User: The target is AaceriADR201Wp from Eremothecium: MASTPNMQDHRGEPAAETGRAAAESGRLATITVRVVKSFPYRNVKSFVLHGYDLERKTAKDLLADAVAHVQQSSAFRAFRTVDYDALKIYTHAHGTKTVNLVINLDHDEWLLDVGDGTRSLAEWGVRDETELSMFNLAAYREYAAHPEDRWL

The starting minibinder is: QLEYDEGYQSALFQLKMAEKGKIDLPDDDIDQIIYEAYENPAMYKEYLKYLKKFKKKRPKLYKKFLRVEKKWLKENQ

Backbone model:
């Protein structure tokens, strides 16, 4: 949010009010995407999407938007070597954090179908302040078959 | 207790595991650790602490950090 070029932090909410109509309906959300480069090394970094329309955006849309962020943001330059092809809900607002700090291993149904262009994120159960993990599916499956308790 | 960026915690974890000899760190992961250290003064303090440990105990890894940091600084002035 905090852009300043034409930003008028003191002008009340003129631009925010056009977006506020959608937010007033409860459609626009803030969500976190946790980009997982490596499961064994716990190489994770997150970013936030504001004003995200969960009723219109699909898992396919979110994957594309998140990959674009990784390609554009200098903070993620070391994360560009992975083929990100999966999304899974990590936690919801006020939810209990899972014991695994990298990915949620308890909810198989939270793995989104990123090729599905018809189900909205809201229909997948994504809501305001939901955190999702973005990762390589094959690497996830390899990790999930042998969770990292033994390397510690 | 503390609000923190997951990138910082990931970098710290990697430093701890590398110090214990549990993981190897390729250049791009070292580059990310250096980025996190330069973004967060608390992480920078931890980074210097681990570099001192690597200099004494893991000199090949220490030299790798120095090489990658030199490259990072040249690219990210």

Advisor: Each effect described here rests on how a structure prediction model rates the interface, so structures and outcomes alike are computed, not measured.

User: What happens if the binder takes F to Y at position 13, Q to D at 32 and W to Y at 72?

Advisor: F13, in helix 1, lies against the target's Y41, R42 and W151. Q32, in helix 2, hydrogen-bonds to the backbone of target A75 and touches A78 and F79, while W72, in helix 4, grazes target R77. The predicted effect is positive, and this variant becomes the baseline. Y13 now rests on R42, Y72 on R77, and D32 keeps A78 while forming a salt bridge with target K45. That charge pairing plausibly helps, though no mutation is isolated.

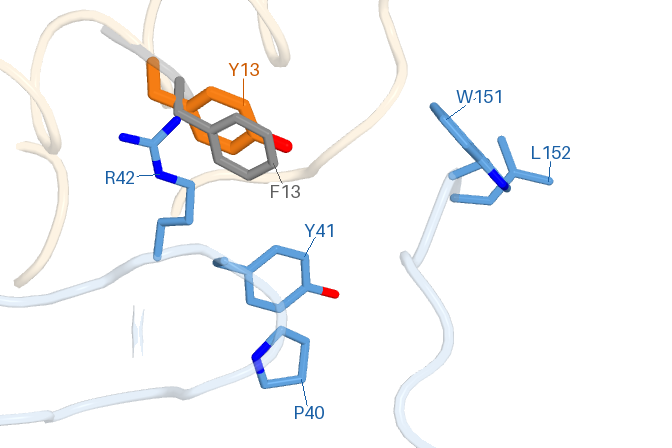
F to Y at 13 near target Y41, R42 and W151, with the old side chain gray, the new one orange and target residues blue. Here and below, any dashes link polar atoms that lie close in one sampled model; only those that persist from model to model count as bonds in the text.

User: Binder Y35, in helix 2, sits against target S74 and A75. What about Y to V at position 35?

Advisor: It scores far below the baseline, and the model cannot place the binder reliably. Valine is probably too short to cover that patch, and its branched side chain suits helices poorly.

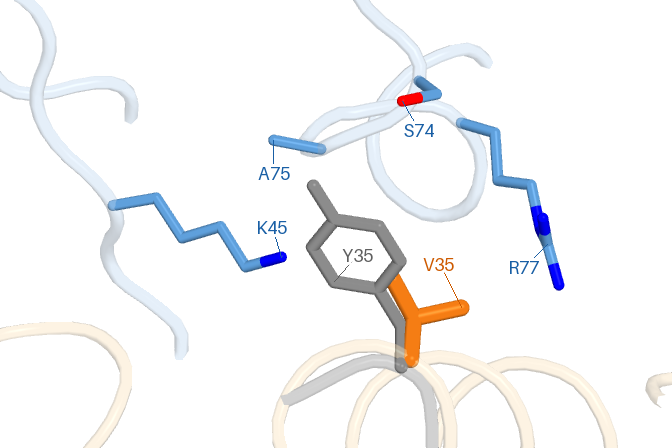
Y to V at 35, overlaid on the earlier pose, near target S74, A75 and R77.

User: And Q to L at position 1, S to H at 10 and K to I at 22?

Advisor: Loop residues Q1 and K22 have no lasting contacts, while S10, in helix 1, hydrogen-bonds to the backbone of target R42. Predicted affinity falls sharply, with no dependable pose. Histidine may crowd a spot that fits serine, but the other mutations could contribute.

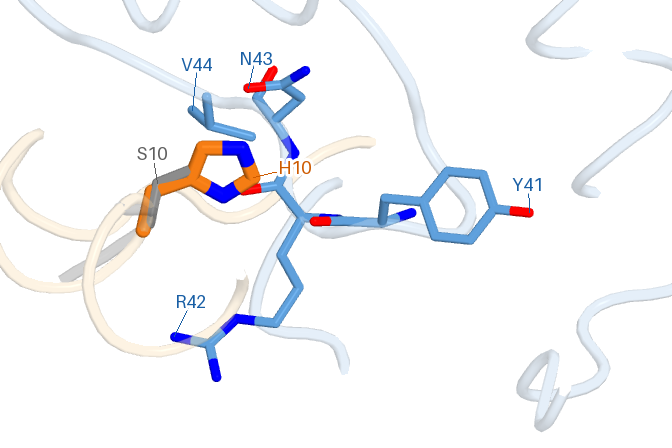
S to H at 10, overlaid on the earlier pose, beside target R42, N43 and V44.

User: Binder E36, in helix 2, lies against target K45 and forms a salt bridge with it. How does E to R at position 36 fare?

Advisor: The predicted effect is negative, and the pose becomes uncertain. Arginine puts a positive charge beside the lysine, likely turning attraction into repulsion.

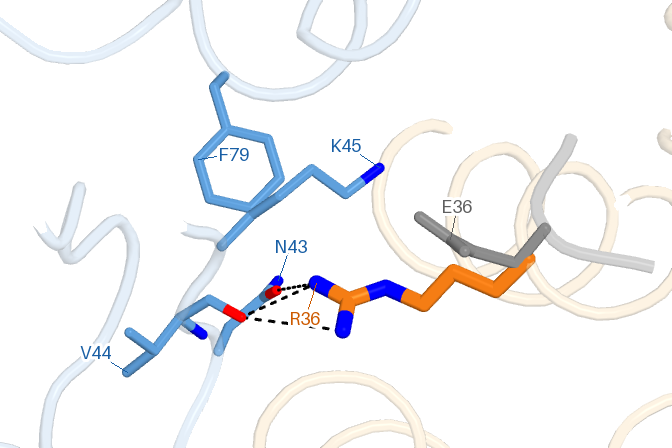
E to R at 36 near target K45 and F79.

User: What about E to S at position 6 with M to F at 17, both in helix 1?

Advisor: E6 pairs with target R34 and touches V44, while M17 has no regular partner. Predicted affinity rises greatly, making this the baseline. The pose shifts: S6 settles against target K45 and S46 and hydrogen-bonds to the S46 backbone, and F17 meets target Y41, R150 and W151. Binder Q14 trades its bond to target N43 for one to the Y41 backbone, and S10 loses its bond to R42. A small residue may let the helix approach the target's strand while the ring fills an aromatic patch, but their shares are unresolved.

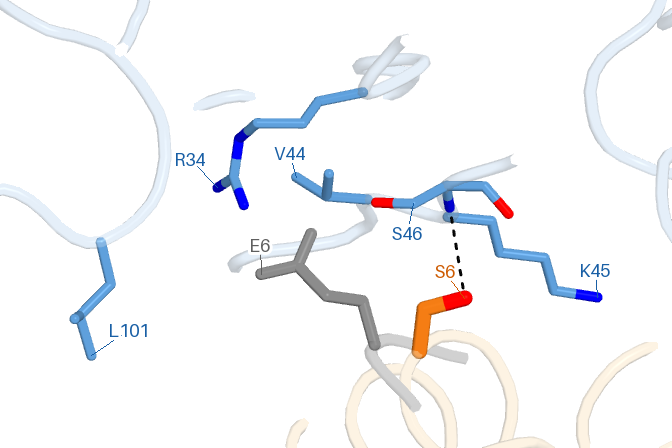
E to S at 6 near target R34, K45 and S46.

User: The binder's K22 now brushes target W151 and L152. What does K to R at position 22 do?

Advisor: This variant scores far above the baseline and replaces it. R22 lies against target Y41. Arginine keeps the positive charge, and its flat guanidinium group probably suits an aromatic ring better than lysine's tip does.

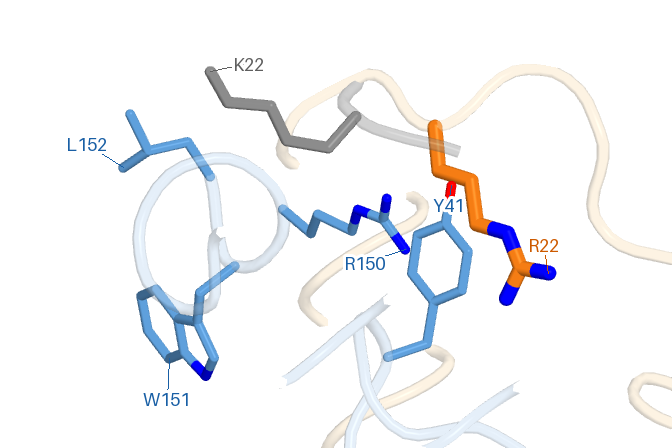
K to R at 22 near target Y41, W151 and L152.

User: How about Y to F at position 4 and L to M at 66?

Advisor: Neither Y4, in helix 1, nor L66, in helix 4, holds a contact with the target. The predicted effect is strongly negative. The new residues make none either, but binder R22 leaves target Y41, binder I23 moves onto it, and binder Y35 loses target R77. Any cause is probably indirect.

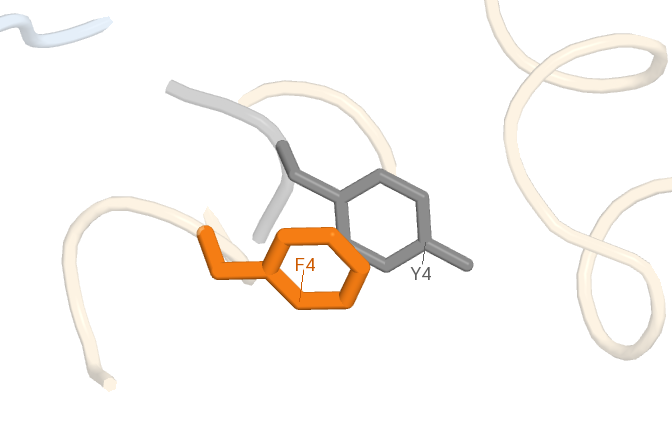
Y to F at 4, with no target residue near enough to draw.

User: What if E to A at position 3 comes with R to S at 22?

Advisor: E3, in helix 1, only skims target S46, while R22 rests on target Y41. Predicted affinity falls steeply. A3 still skims S46, but S22 holds nothing, and binder Y13 and Y35 lose a hydrogen bond to target R42 and contact with R77, respectively. Serine's short reach is the likelier cause, though it is not isolated.

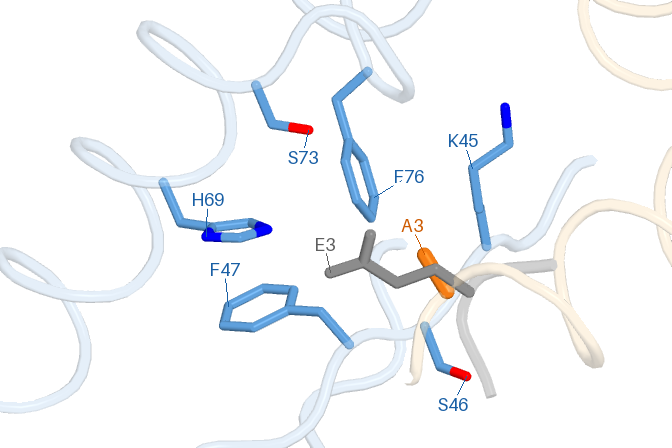
E to A at 3 near target K45, S46 and F47.

User: And Y to F at position 4 alone, where the tyrosine has no stable target contact?

Advisor: It scores below the baseline, by less than when paired with M66. F4 also stays clear of the target, yet binder R22 loses target Y41 and binder Y13 loses its hydrogen bond to R42. The contacts do not explain why this hydroxyl matters.

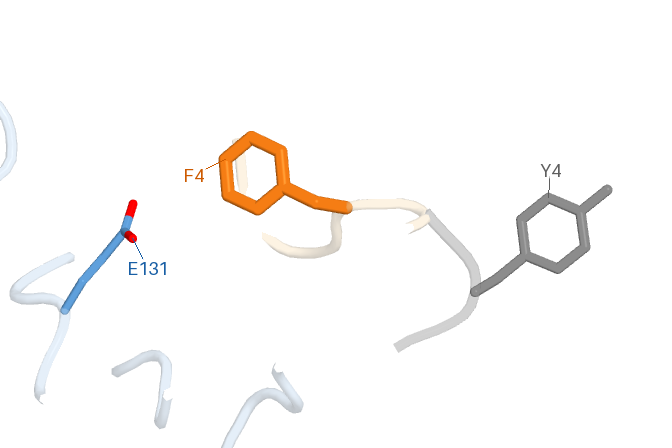
Y to F at 4, with the old binder overlaid on the new pose, near target E131.

User: Binder P26 is a loop residue with no regular target contact. What about P to A at position 26?

Advisor: Predicted affinity falls a long way. A26 gains no partner, binder I23 replaces R22 on target Y41, and binder D29 loses its hydrogen bond to target N43. Proline's rigidity may help position this loop in the baseline.

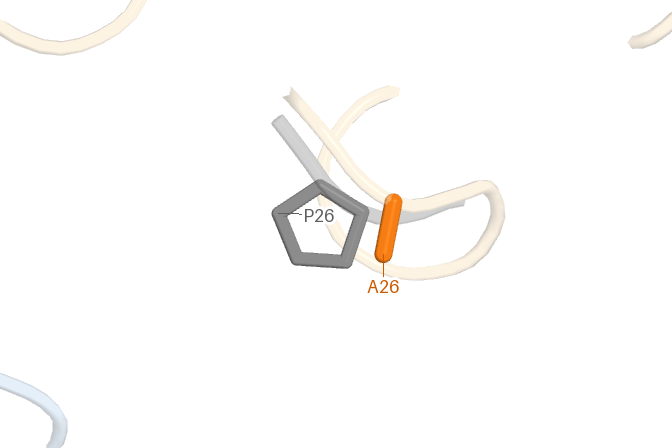
P to A at 26, with no target residue within drawing range.

User: Suppose P to A at position 26 is combined with I to K at 23 and L to M at 66?

Advisor: None of the three has a lasting target contact in the baseline. The predicted effect is roughly neutral, and the baseline stays. The new residues make no contacts, and binder Y35 loses target R77, but R22 keeps Y41. So proline is not essential in every context. Perhaps removing I23 removes a competitor for Y41, although that mutation is not tested alone.

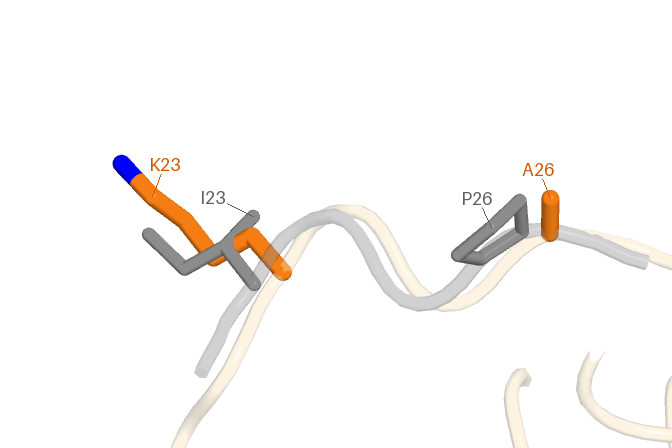
I to K at 23 and P to A at 26, with no target residue close enough to show.

User: What about K to A at position 16, a helix 1 residue with no persistent target contact?

Advisor: The variant scores far below the baseline. A16 has no partner either, but binder I23 again takes target Y41 from R22, and binder Y35 loses target R77. The lysine may support the neighboring loop, though the contacts give no direct explanation.

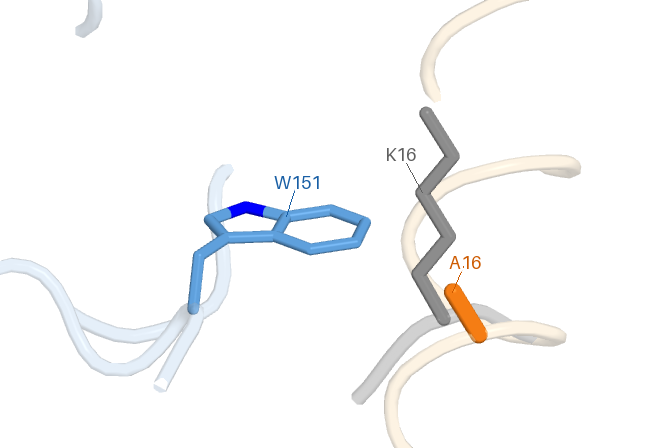
K to A at 16 near target W151.

User: How do R to K at position 22 and Y to L at 72 do together?

Advisor: R22 lies on target Y41, and Y72 just reaches target R77. The predicted effect is negative and large. L72 still grazes R77, while K22 only brushes target Y41 and L152, leaving binder I23 to cover Y41. This agrees with the earlier gain from arginine, suggesting that charge alone is insufficient, though L72 may contribute.

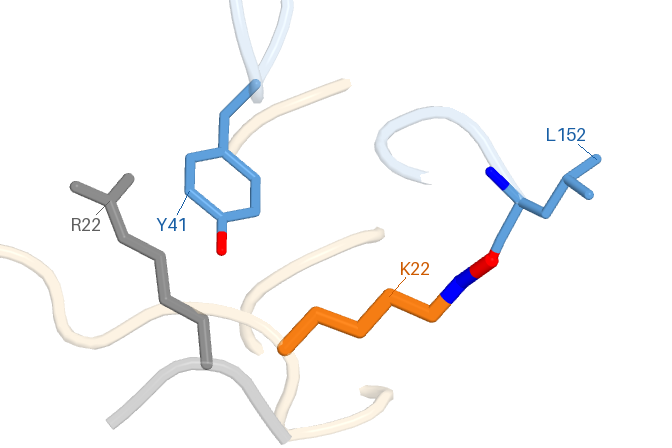
R to K at 22 near target Y41 and L152.

User: And E to F at position 3, S to G at 6 and E to V at 36?

Advisor: E3 skims target S46, S6 sits against K45 and bonds to the S46 backbone, and E36 pairs with K45. Predicted affinity falls sharply. F3 makes only glancing contacts, G6 and V36 hardly reach K45, and binder R22 loses target Y41. Removing both a hydrogen bond and a salt bridge probably loosens the hold on this strand.

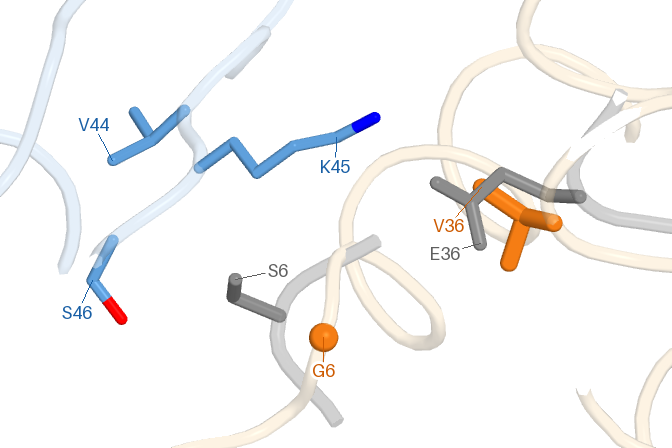
S to G at 6 and E to V at 36 beside target V44, K45 and S46.

User: What about L to A at position 2, D to E at 28 and E to K at 36?

Advisor: L2, in helix 1, has no fixed partner, while D28 and E36, in helix 2, form salt bridges with target K37 and K45, respectively. This scores far below the baseline, without a trustworthy pose. As with arginine, a positive charge at 36 likely repels K45. The effects of the other two mutations cannot be separated.

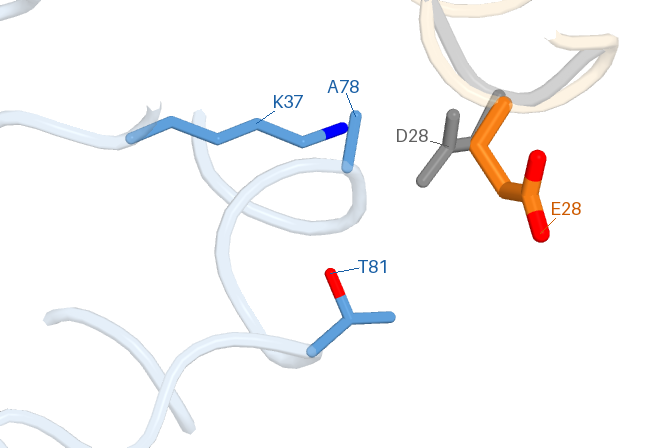
D to E at 28, overlaid on the earlier pose, near target K37, A78 and T81.

User: Binder R22 contacts target Y41, and binder Y35 contacts A75 and R77. What follows from R to Y at position 22 and Y to W at 35?

Advisor: A strongly negative effect is predicted. W35 keeps both partners and adds target S74, while Y22 lies on target W151 and L152, leaving Y41 to binder I23. Extra aromatic contact evidently does not ensure a gain. Losing the arginine may dominate, but tryptophan could also fit poorly.

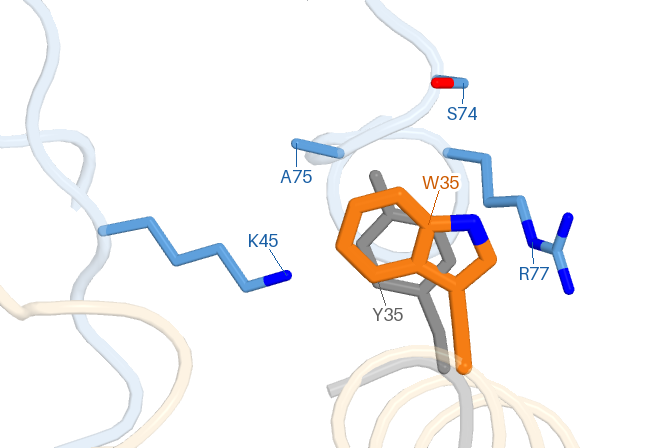
Y to W at 35 near target S74, A75 and R77.

User: How about L to K at position 2, R to L at 22 and N to D at 76?

Advisor: Of these, only R22 has a steady partner, target Y41; L2 and the helix 4 residue N76 have none. Predicted affinity falls greatly, and the binder's placement becomes unreliable. Leucine lacks arginine's reach and flat charged end, a plausible cause among three simultaneous mutations.

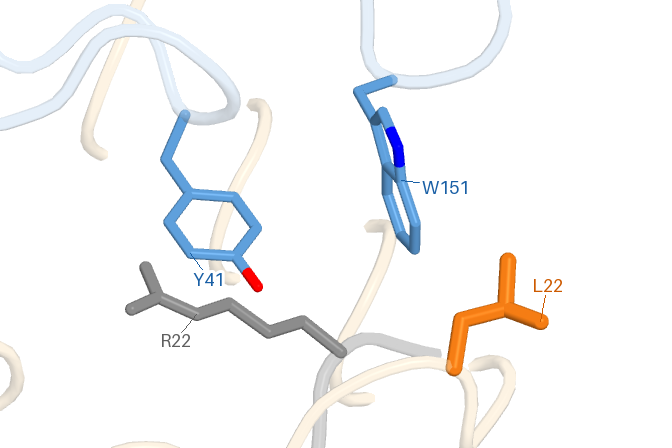
R to L at 22 near target Y41 and W151.

User: And E to A at position 3 with Y to N at 35?

Advisor: E3 lightly touches target S46, and Y35 rests on target A75 and R77. The variant lands far below the baseline in score. A3 stays near S46, but N35 holds nothing and the pose shifts, costing binder S6 its hold on target K45 and the S46 backbone, and R22 its contact with Y41. As with valine, a smaller residue at 35 seems unable to replace the ring, though A3 may share responsibility.

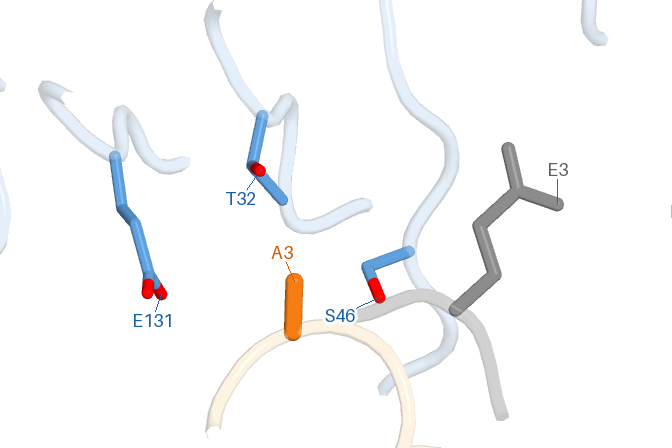
E to A at 3, with the old binder overlaid on the new pose, near target T32, S46 and E131.

User: Binder S6 touches target K45 and S46 and bonds to the S46 backbone. What does S to A at position 6 do?

Advisor: Predicted affinity falls steeply. A6 keeps K45 but loses S46 and the hydrogen bond, and binder I23 replaces R22 on target Y41. Since only a hydroxyl is removed, serine's value probably lies in that bond as well as its small size.

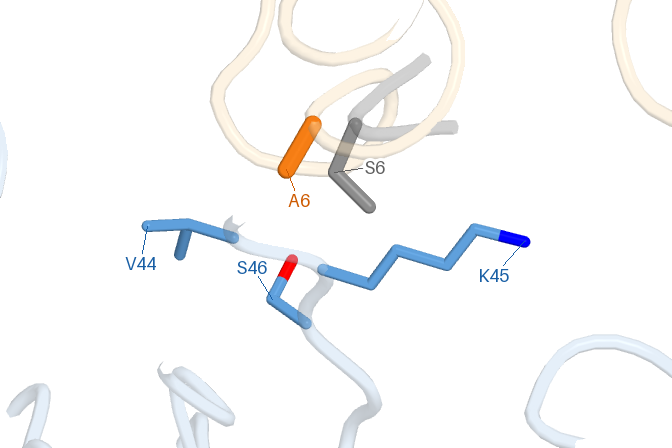
S to A at 6 beside target V44, K45 and S46.

User: Which design is best overall, and what does this target want from a binder?

Advisor: The best is the baseline reached with K to R at position 22. It also carries S6, Y13, F17, D32 and Y72, scores far above the start, and has a confidently predicted interface.

Its sequence is: QLEYDSGYQSALYQLKFAEKGRIDLPDDDIDDIIYEAYENPAMYKEYLKYLKKFKKKRPKLYKKFLRVEKKYLKENQ

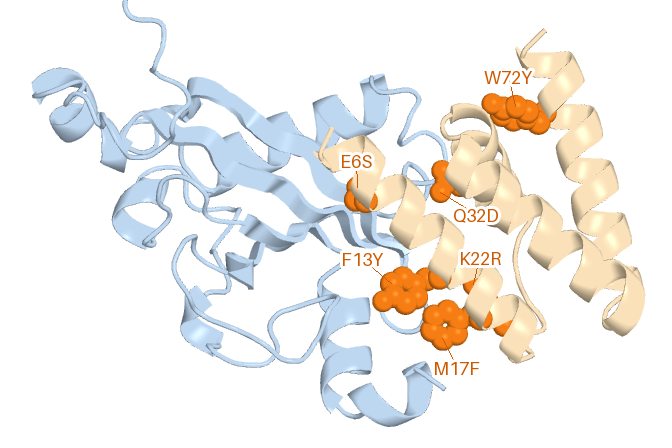
The final complex, with the target pale blue, the binder pale orange and side chains that differ from the start as orange spheres.

The predictions favor serines at binder positions 6 and 10 and glutamine at 14, hydrogen-bonding along the target's stretch from Y41 to S46. They favor aromatic rings at 13, against target R42, and at 17, against Y41 and W151, with arginine at 22 also on Y41. In helix 2 they favor acids facing the target's positive charges: D28 and D29 at K37, D31 at R77, and D32 and E36 at K45, alongside tyrosine at 35 on A75 and R77. Support is most direct at 6, 22, 35 and 36, where single mutations are compared.

The predictions disfavor a positive charge at 36, a small residue at 35, and loss of the serine at 6 or the arginine at 22. They also argue for caution at binder positions 4, 16 and 26, where single mutations lower predicted affinity and dislodge R22 from target Y41 despite having no steady target contact themselves.